Shaping a minibinder against FeoA from Sulfobacillus

The surface that this binder covers on FeoA, a protein of the Fe2+ transport system in Sulfobacillus, is made of an exposed strand edge with helices on one side and a largely nonpolar patch of sheet on the other. The binder is a 93-residue miniprotein.

Target sequence: MTLLEADITTLVKIEQISLAYSRMQAIRLGLGPGAQVRVVQKLPHGPVVLNYQGRTIAVGYELAKNILVTPSDERQS

Starting binder sequence: GPAADVKNFEMTRDKEKDGFLVIIYLPRSVMTPRLQKKLKKIARKLGASRVIFKVDEEADKLGGSYSEEEILKFYSEAMPIAAKQQKELAEQQ

At the start, the binder's first strand pairs with the target's strand edge, F9 bonding through its backbone to target A58 and M11 to target T56. The binder's fourth helix lies across target L43, P47, V49 and T56. On the helical side, binder A4, D56, E58 and L62 gather around target Y21, while binder Y25 and D56 meet target R28.

All structures and outcomes here come from computation, with predicted interface quality standing in for measured affinity. Each step mutates the binder and is compared with the best design so far.

The first step combines F9I and E77Q, and predicted affinity is essentially unchanged. On the binder's first strand, isoleucine keeps the backbone pairing and packing that phenylalanine had with target A58. In the fourth helix, glutamine rests against target L43, which glutamate only grazed, while binder E10 loses contact with target I57. Small gains and losses may cancel. The starting design is retained.

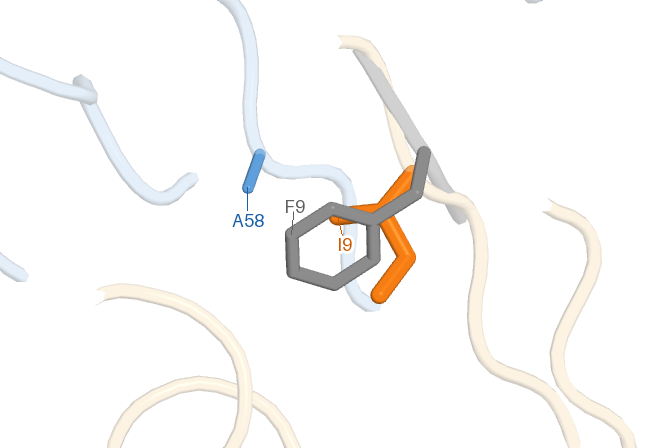
F9I beside target A58, with the old side chain in gray, the new one in orange and target residues in blue. Throughout, dashed lines are the polar contacts of just the one model drawn; the text counts only contacts that most of the models share.

With F9S and M11W, computed binding goes down sharply. These binder residues had paired with target A58 and T56, and the variant can no longer be placed reliably. Side chains help hold a strand in position, so a small polar serine or a bulky tryptophan could upset the pairing, though their effects cannot be separated.

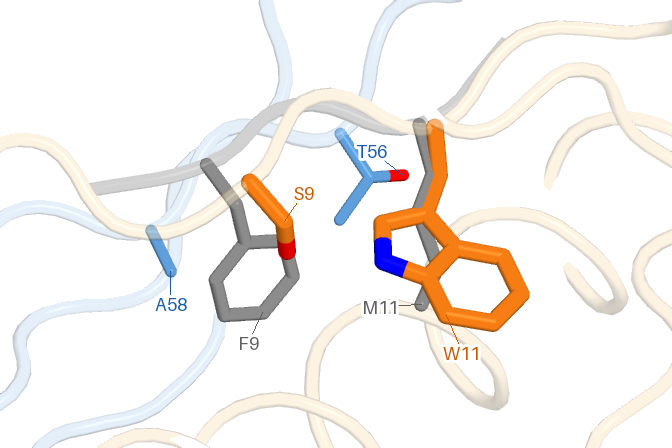
F9S and M11W, laid onto the earlier pose, with target T56 and A58.

Next comes A78G, and predicted affinity rises. Alanine in the fourth helix packed against target P47, whereas glycine only brushes P47 and V49. Its neighbors gain contacts, binder F74 with target A58 and binder E77 with target P47, although binder N8 loses its hydrogen bond to the backbone of target G60. Glycine usually costs helix stability, but here removing a methyl group may let the helix settle closer. This becomes the best design so far.

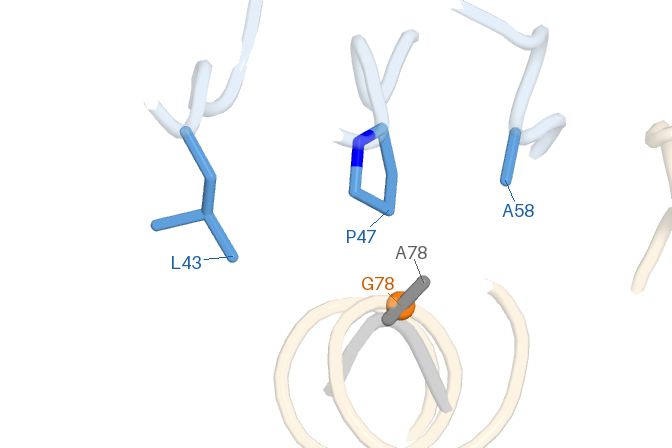
A78G with target L43, P47 and A58.

The K7A variant is predicted to bind more weakly. This binder loop position keeps its backbone hydrogen bond with target G60, but binder D5 loses its bond to the backbone of target L63 and binder E77 leaves target P47. Lysine may help position the loop or offset the charge of nearby target E62, although no salt bridge is modelled. K7 stays.

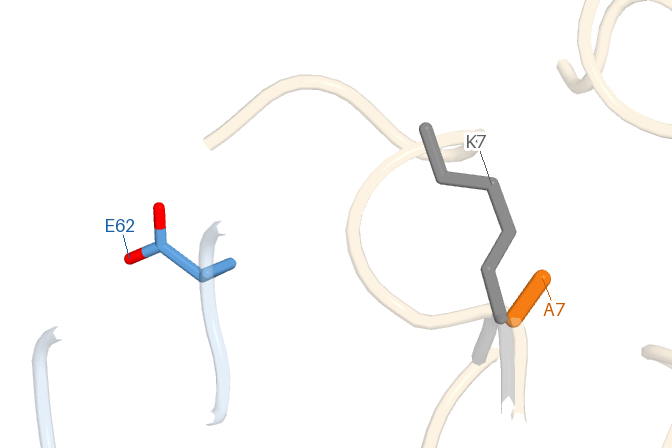
K7A with target E62.

For E77Y with A82G, the predicted effect is strongly negative, and no dependable pose emerges. Binder E77 had lain against target L43 and P47, and A82 against target T56. Tyrosine may be too bulky, or a second glycine one turn from G78 may loosen the helix. The benefit of glycine at one position need not extend to another.

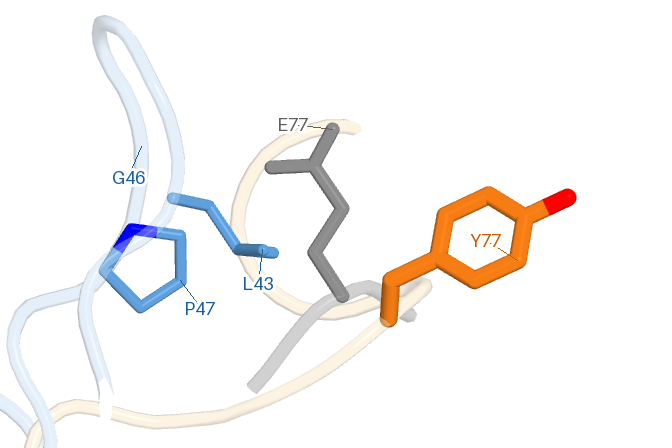
E77Y, laid onto the earlier pose, with target L43, G46 and P47.

Pairing D5S with L89I leaves computed binding about level. In the first helix, binder D5 bonded to target Q25 and the L63 backbone, but also put a negative charge near target E62. Serine gives up both the bonds and the repulsion and packs on target Y21, while binder A4 shifts from Y21 to E62. In the fourth helix, isoleucine touches target G54 more lightly than leucine did. These exchanges may balance, and neither mutation is kept.

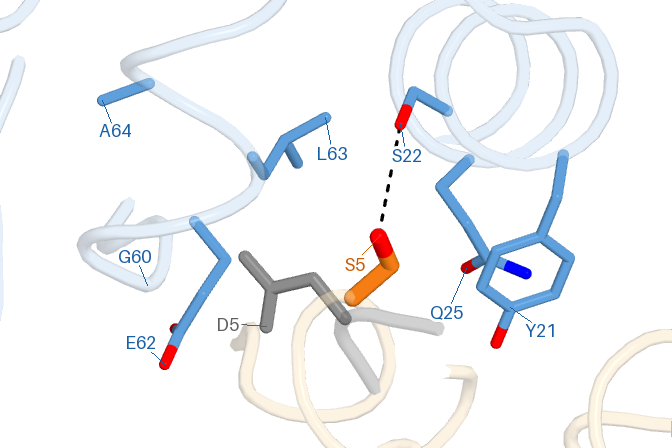
D5S among target Y21, Q25, E62 and L63.

A4K together with E77N is inferior by the score. Binder A4 packed against target Y21, but lysine finds no lasting partner. Asparagine, shorter than glutamate, loses target P47 and scarcely reaches L43, and binder F74 comes away from target A58 and V59. Packing thins at two separate parts of the interface, and either loss could be responsible.

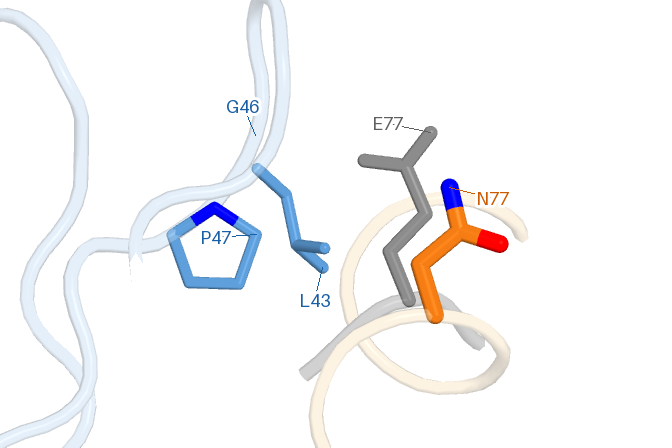
E77N with target L43, G46 and P47.

When F9Y and D56E are introduced, predicted affinity falls steeply. Tyrosine preserves the strand contacts with target A58. In the binder loop, glutamate preserves the salt bridge with target R28 but loses aspartate's hydrogen bonds to target Y21 and Q25. Binder Y25 also leaves R28, and binder F74 leaves target A58 and V59. The extra methylene may spoil a close polar fit, though the new hydroxyl at position 9 could also be costly.

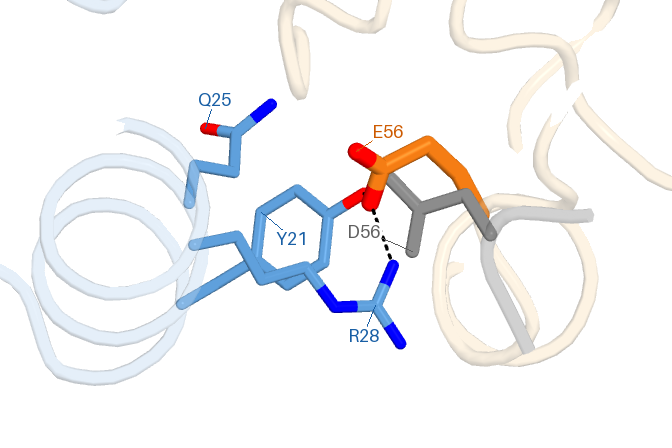
D56E with target Y21, Q25 and R28.

The double mutation E77M and A82M is predicted to bind far more weakly. Binder M82 reaches target V49, I57 and A58 as well as the T56 that alanine touched. Yet M77 loses target L43 and P47, binder F74 loses target A58, and first-helix contacts with target Y21 and L63 disappear. One reading is that the larger residue at 82 props the helix away, gaining local contacts at the expense of the overall fit.

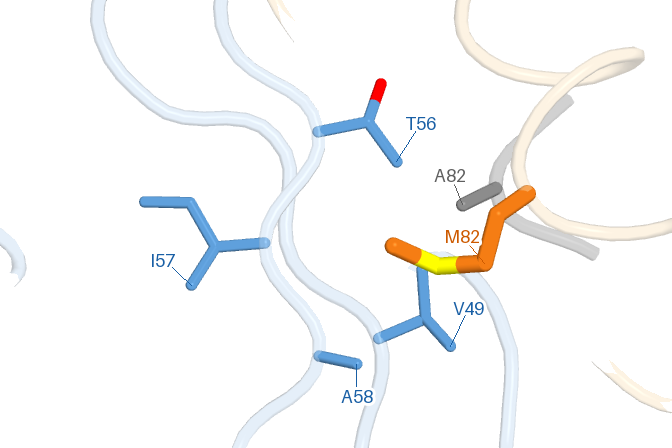
A82M with target V49, T56, I57 and A58.

Y25R alone sends computed binding far down, leaving no reliable pose. Tyrosine on the binder's second strand packed against target R28. An aromatic ring is a good partner for an arginine side chain, whereas a second arginine brings a like charge. Lost packing and repulsion are both plausible causes.

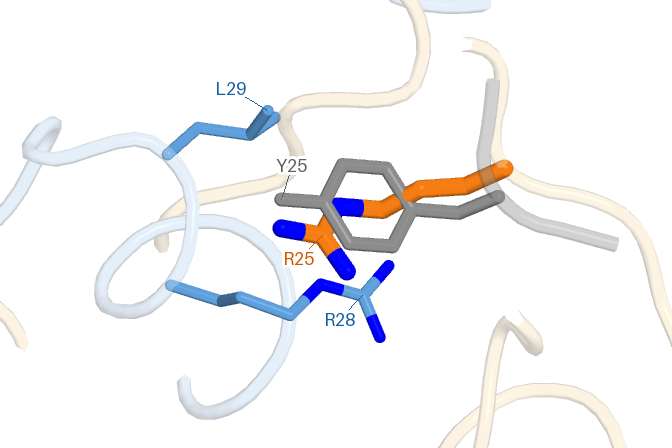
Y25R, laid onto the earlier pose, with target R28 and L29.

F9I now returns on its own, and its predicted effect is strongly negative. The pairing and packing of binder F9 with target A58 give way to an uncertain placement. The same mutation was tolerated in the first step, but that variant had Q77 and A78, and this one has E77 and G78. Tolerance for isoleucine appears to depend on the fourth helix, in a way the contacts do not explain.

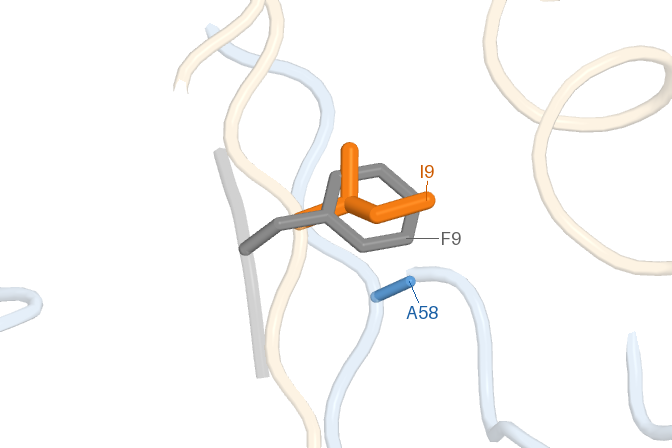
F9I beside target A58.

Combining N8Q and T12R, both in the first strand, gives a design that is superior by the score. Glutamine keeps asparagine's packing on target L29 and, being longer, adds a hydrogen bond to target R28. Arginine packs along target R55, which threonine hardly touched. Binder E10 also packs on R55, and its negative charge may ease the meeting of the arginines. Binder D56 loses its bond to target Q25. Either mutation could supply the gain, and both are carried forward.

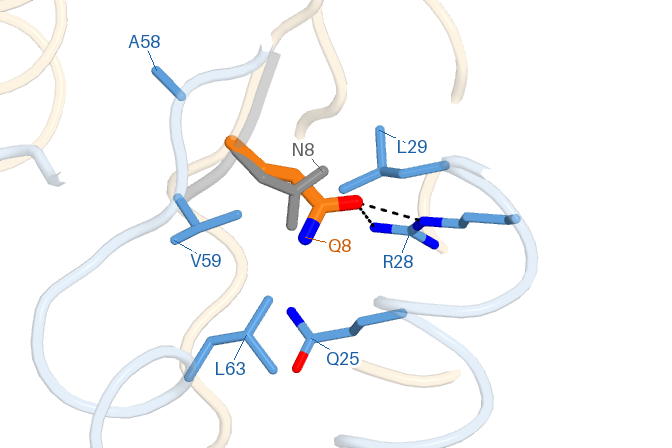
N8Q with target Q25, R28 and L29.

After F20L and G78L, predicted affinity falls a long way. Binder position 20, on the second strand, has no persistent target contact with either side chain. Leucine at 78 reaches target A58, but the binder loses the Q8 bond to target R28, D56 packing on target Y21 and F74 packing on target G60. Crowding beneath the helix is plausible, although F20L might disturb the binder's own fold.

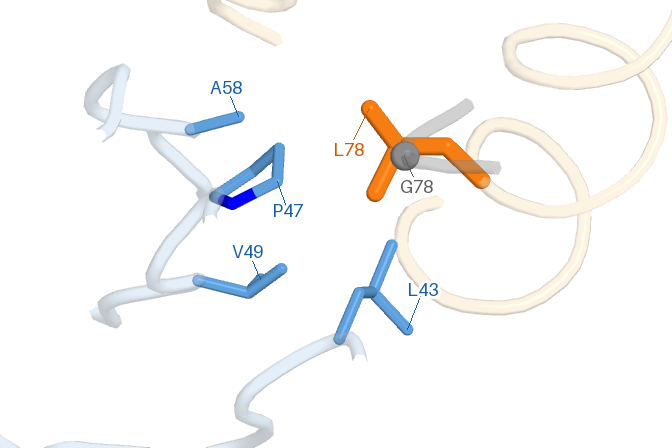
G78L with target L43, P47, V49 and A58.

The single mutation F9M is inferior by the score. Methionine keeps both the backbone pairing and the packing with target A58, so the contacts offer no explanation. A flexible chain may support this strand less well than a rigid ring. F9 stays.

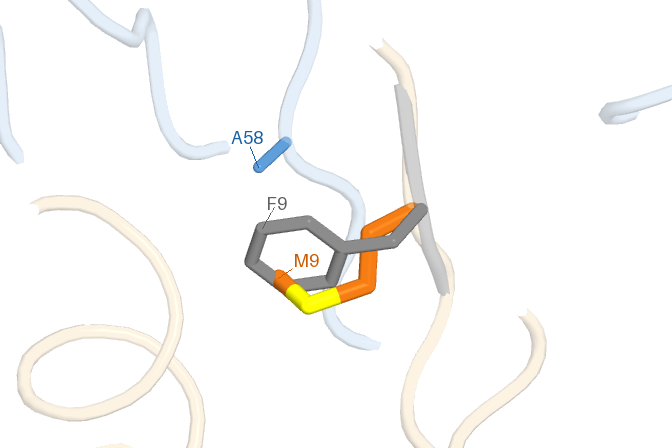
F9M beside target A58.

With G78L alone, computed binding drops heavily, so F20L is not needed for a large loss. Leucine packs against target L43 and P47 more fully than glycine did, but binder F74 loses target A58 and V59, and binder K7 loses its backbone bond with target G60. Together with the gain from A78G, this suggests that bulk at 78 keeps the helix from seating.

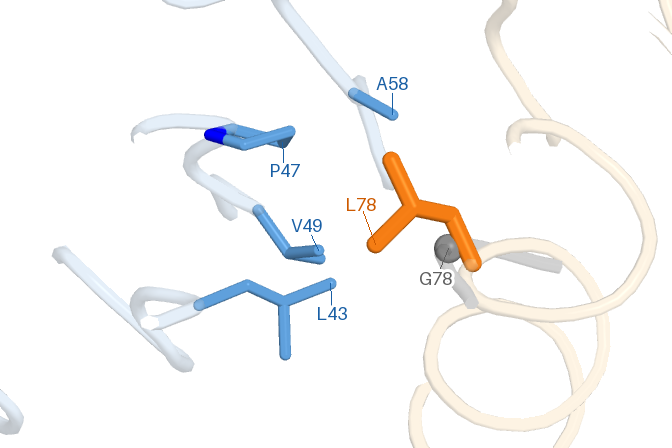
G78L with target L43, P47, V49 and A58.

The variant carrying D5N and L62I is predicted to bind more tightly. Asparagine keeps the bond from the binder backbone to target Q25 and trades aspartate's contacts with target E62 for packing on target Y21. In the binder's third helix, isoleucine packs on Y21 as leucine did. Removing a negative charge near E62 while keeping the Q25 bond, which serine lost, may help, but L62I could equally contribute. Both join the best design so far.

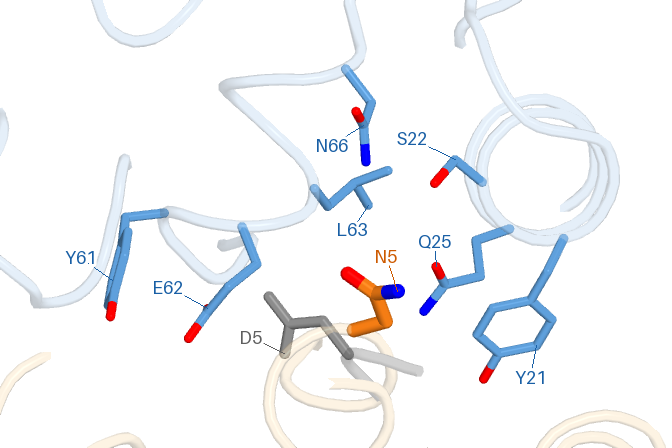
D5N with target Y21, Q25, E62 and L63.

For A4P with Q8A, predicted affinity falls. Proline packs on target Y21, where alanine had been touching target E62. Alanine at binder position 8 touches target V59 but gives up glutamine's bond to R28 and packing on L29. Binder N5 also loses its bond to target Q25, and binder D56 its packing on Y21. The lost polar contacts are a likely cost, though neither mutation is tested alone.

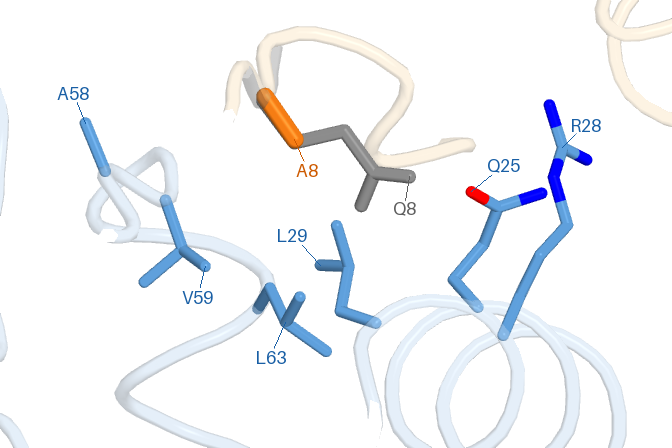
Q8A with target R28, L29 and V59.

M11Q and Y25P together have a large negative predicted effect, and the binder has no trustworthy placement. Binder M11 had paired with target T56, and Y25 had packed on target R28. Proline removes the ring and a backbone hydrogen-bond donor from a strand, while glutamine makes position 11 polar. Either could disrupt the interface, so neither is kept.

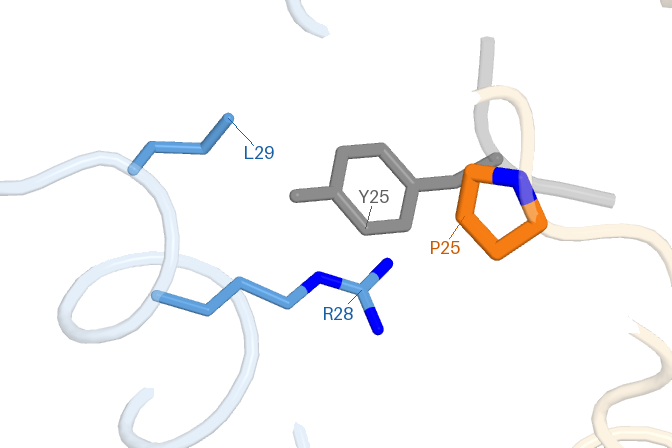
Y25P, laid onto the earlier pose, with target R28 and L29.

The best design overall carries D5N, N8Q, T12R, L62I and A78G. It is far superior to the start by the score, and its interface is modelled with confidence.

Final binder sequence: GPAANVKQFEMRRDKEKDGFLVIIYLPRSVMTPRLQKKLKKIARKLGASRVIFKVDEEADKIGGSYSEEEILKFYSEGMPIAAKQQKELAEQQ

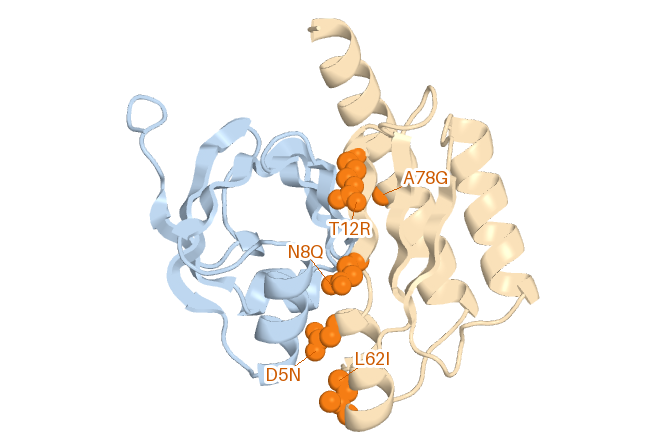
The final complex, with the target in pale blue, the binder in pale orange and the side chains that differ from the start as orange spheres.

Against this target, the predictions favor a binder strand paired with target T56 and A58, with phenylalanine at binder position 9 and lysine at 7 in the preceding loop. M11 is the safer choice, although it was only replaced alongside other mutations. Around target R28 they favor aromatic Y25, short acidic D56 and, as a pair with R12 beside target R55, the longer amide of Q8. Near target Y21 they favor neutral N5 together with I62.

Over target L43, P47 and V49, the predictions favor a closely seated helix, with glycine at 78 and with F74, E77 and I81 doing the packing, followed by A82, Q85 and Q86 against target T56. They disfavor bulk at 78 and arginine at 25 and, on the weaker evidence of paired mutations, a large residue at 82, a longer acid at 56 and proline in the second strand. A side chain that adds contacts of its own is a poor bargain in these models when it displaces its neighbors.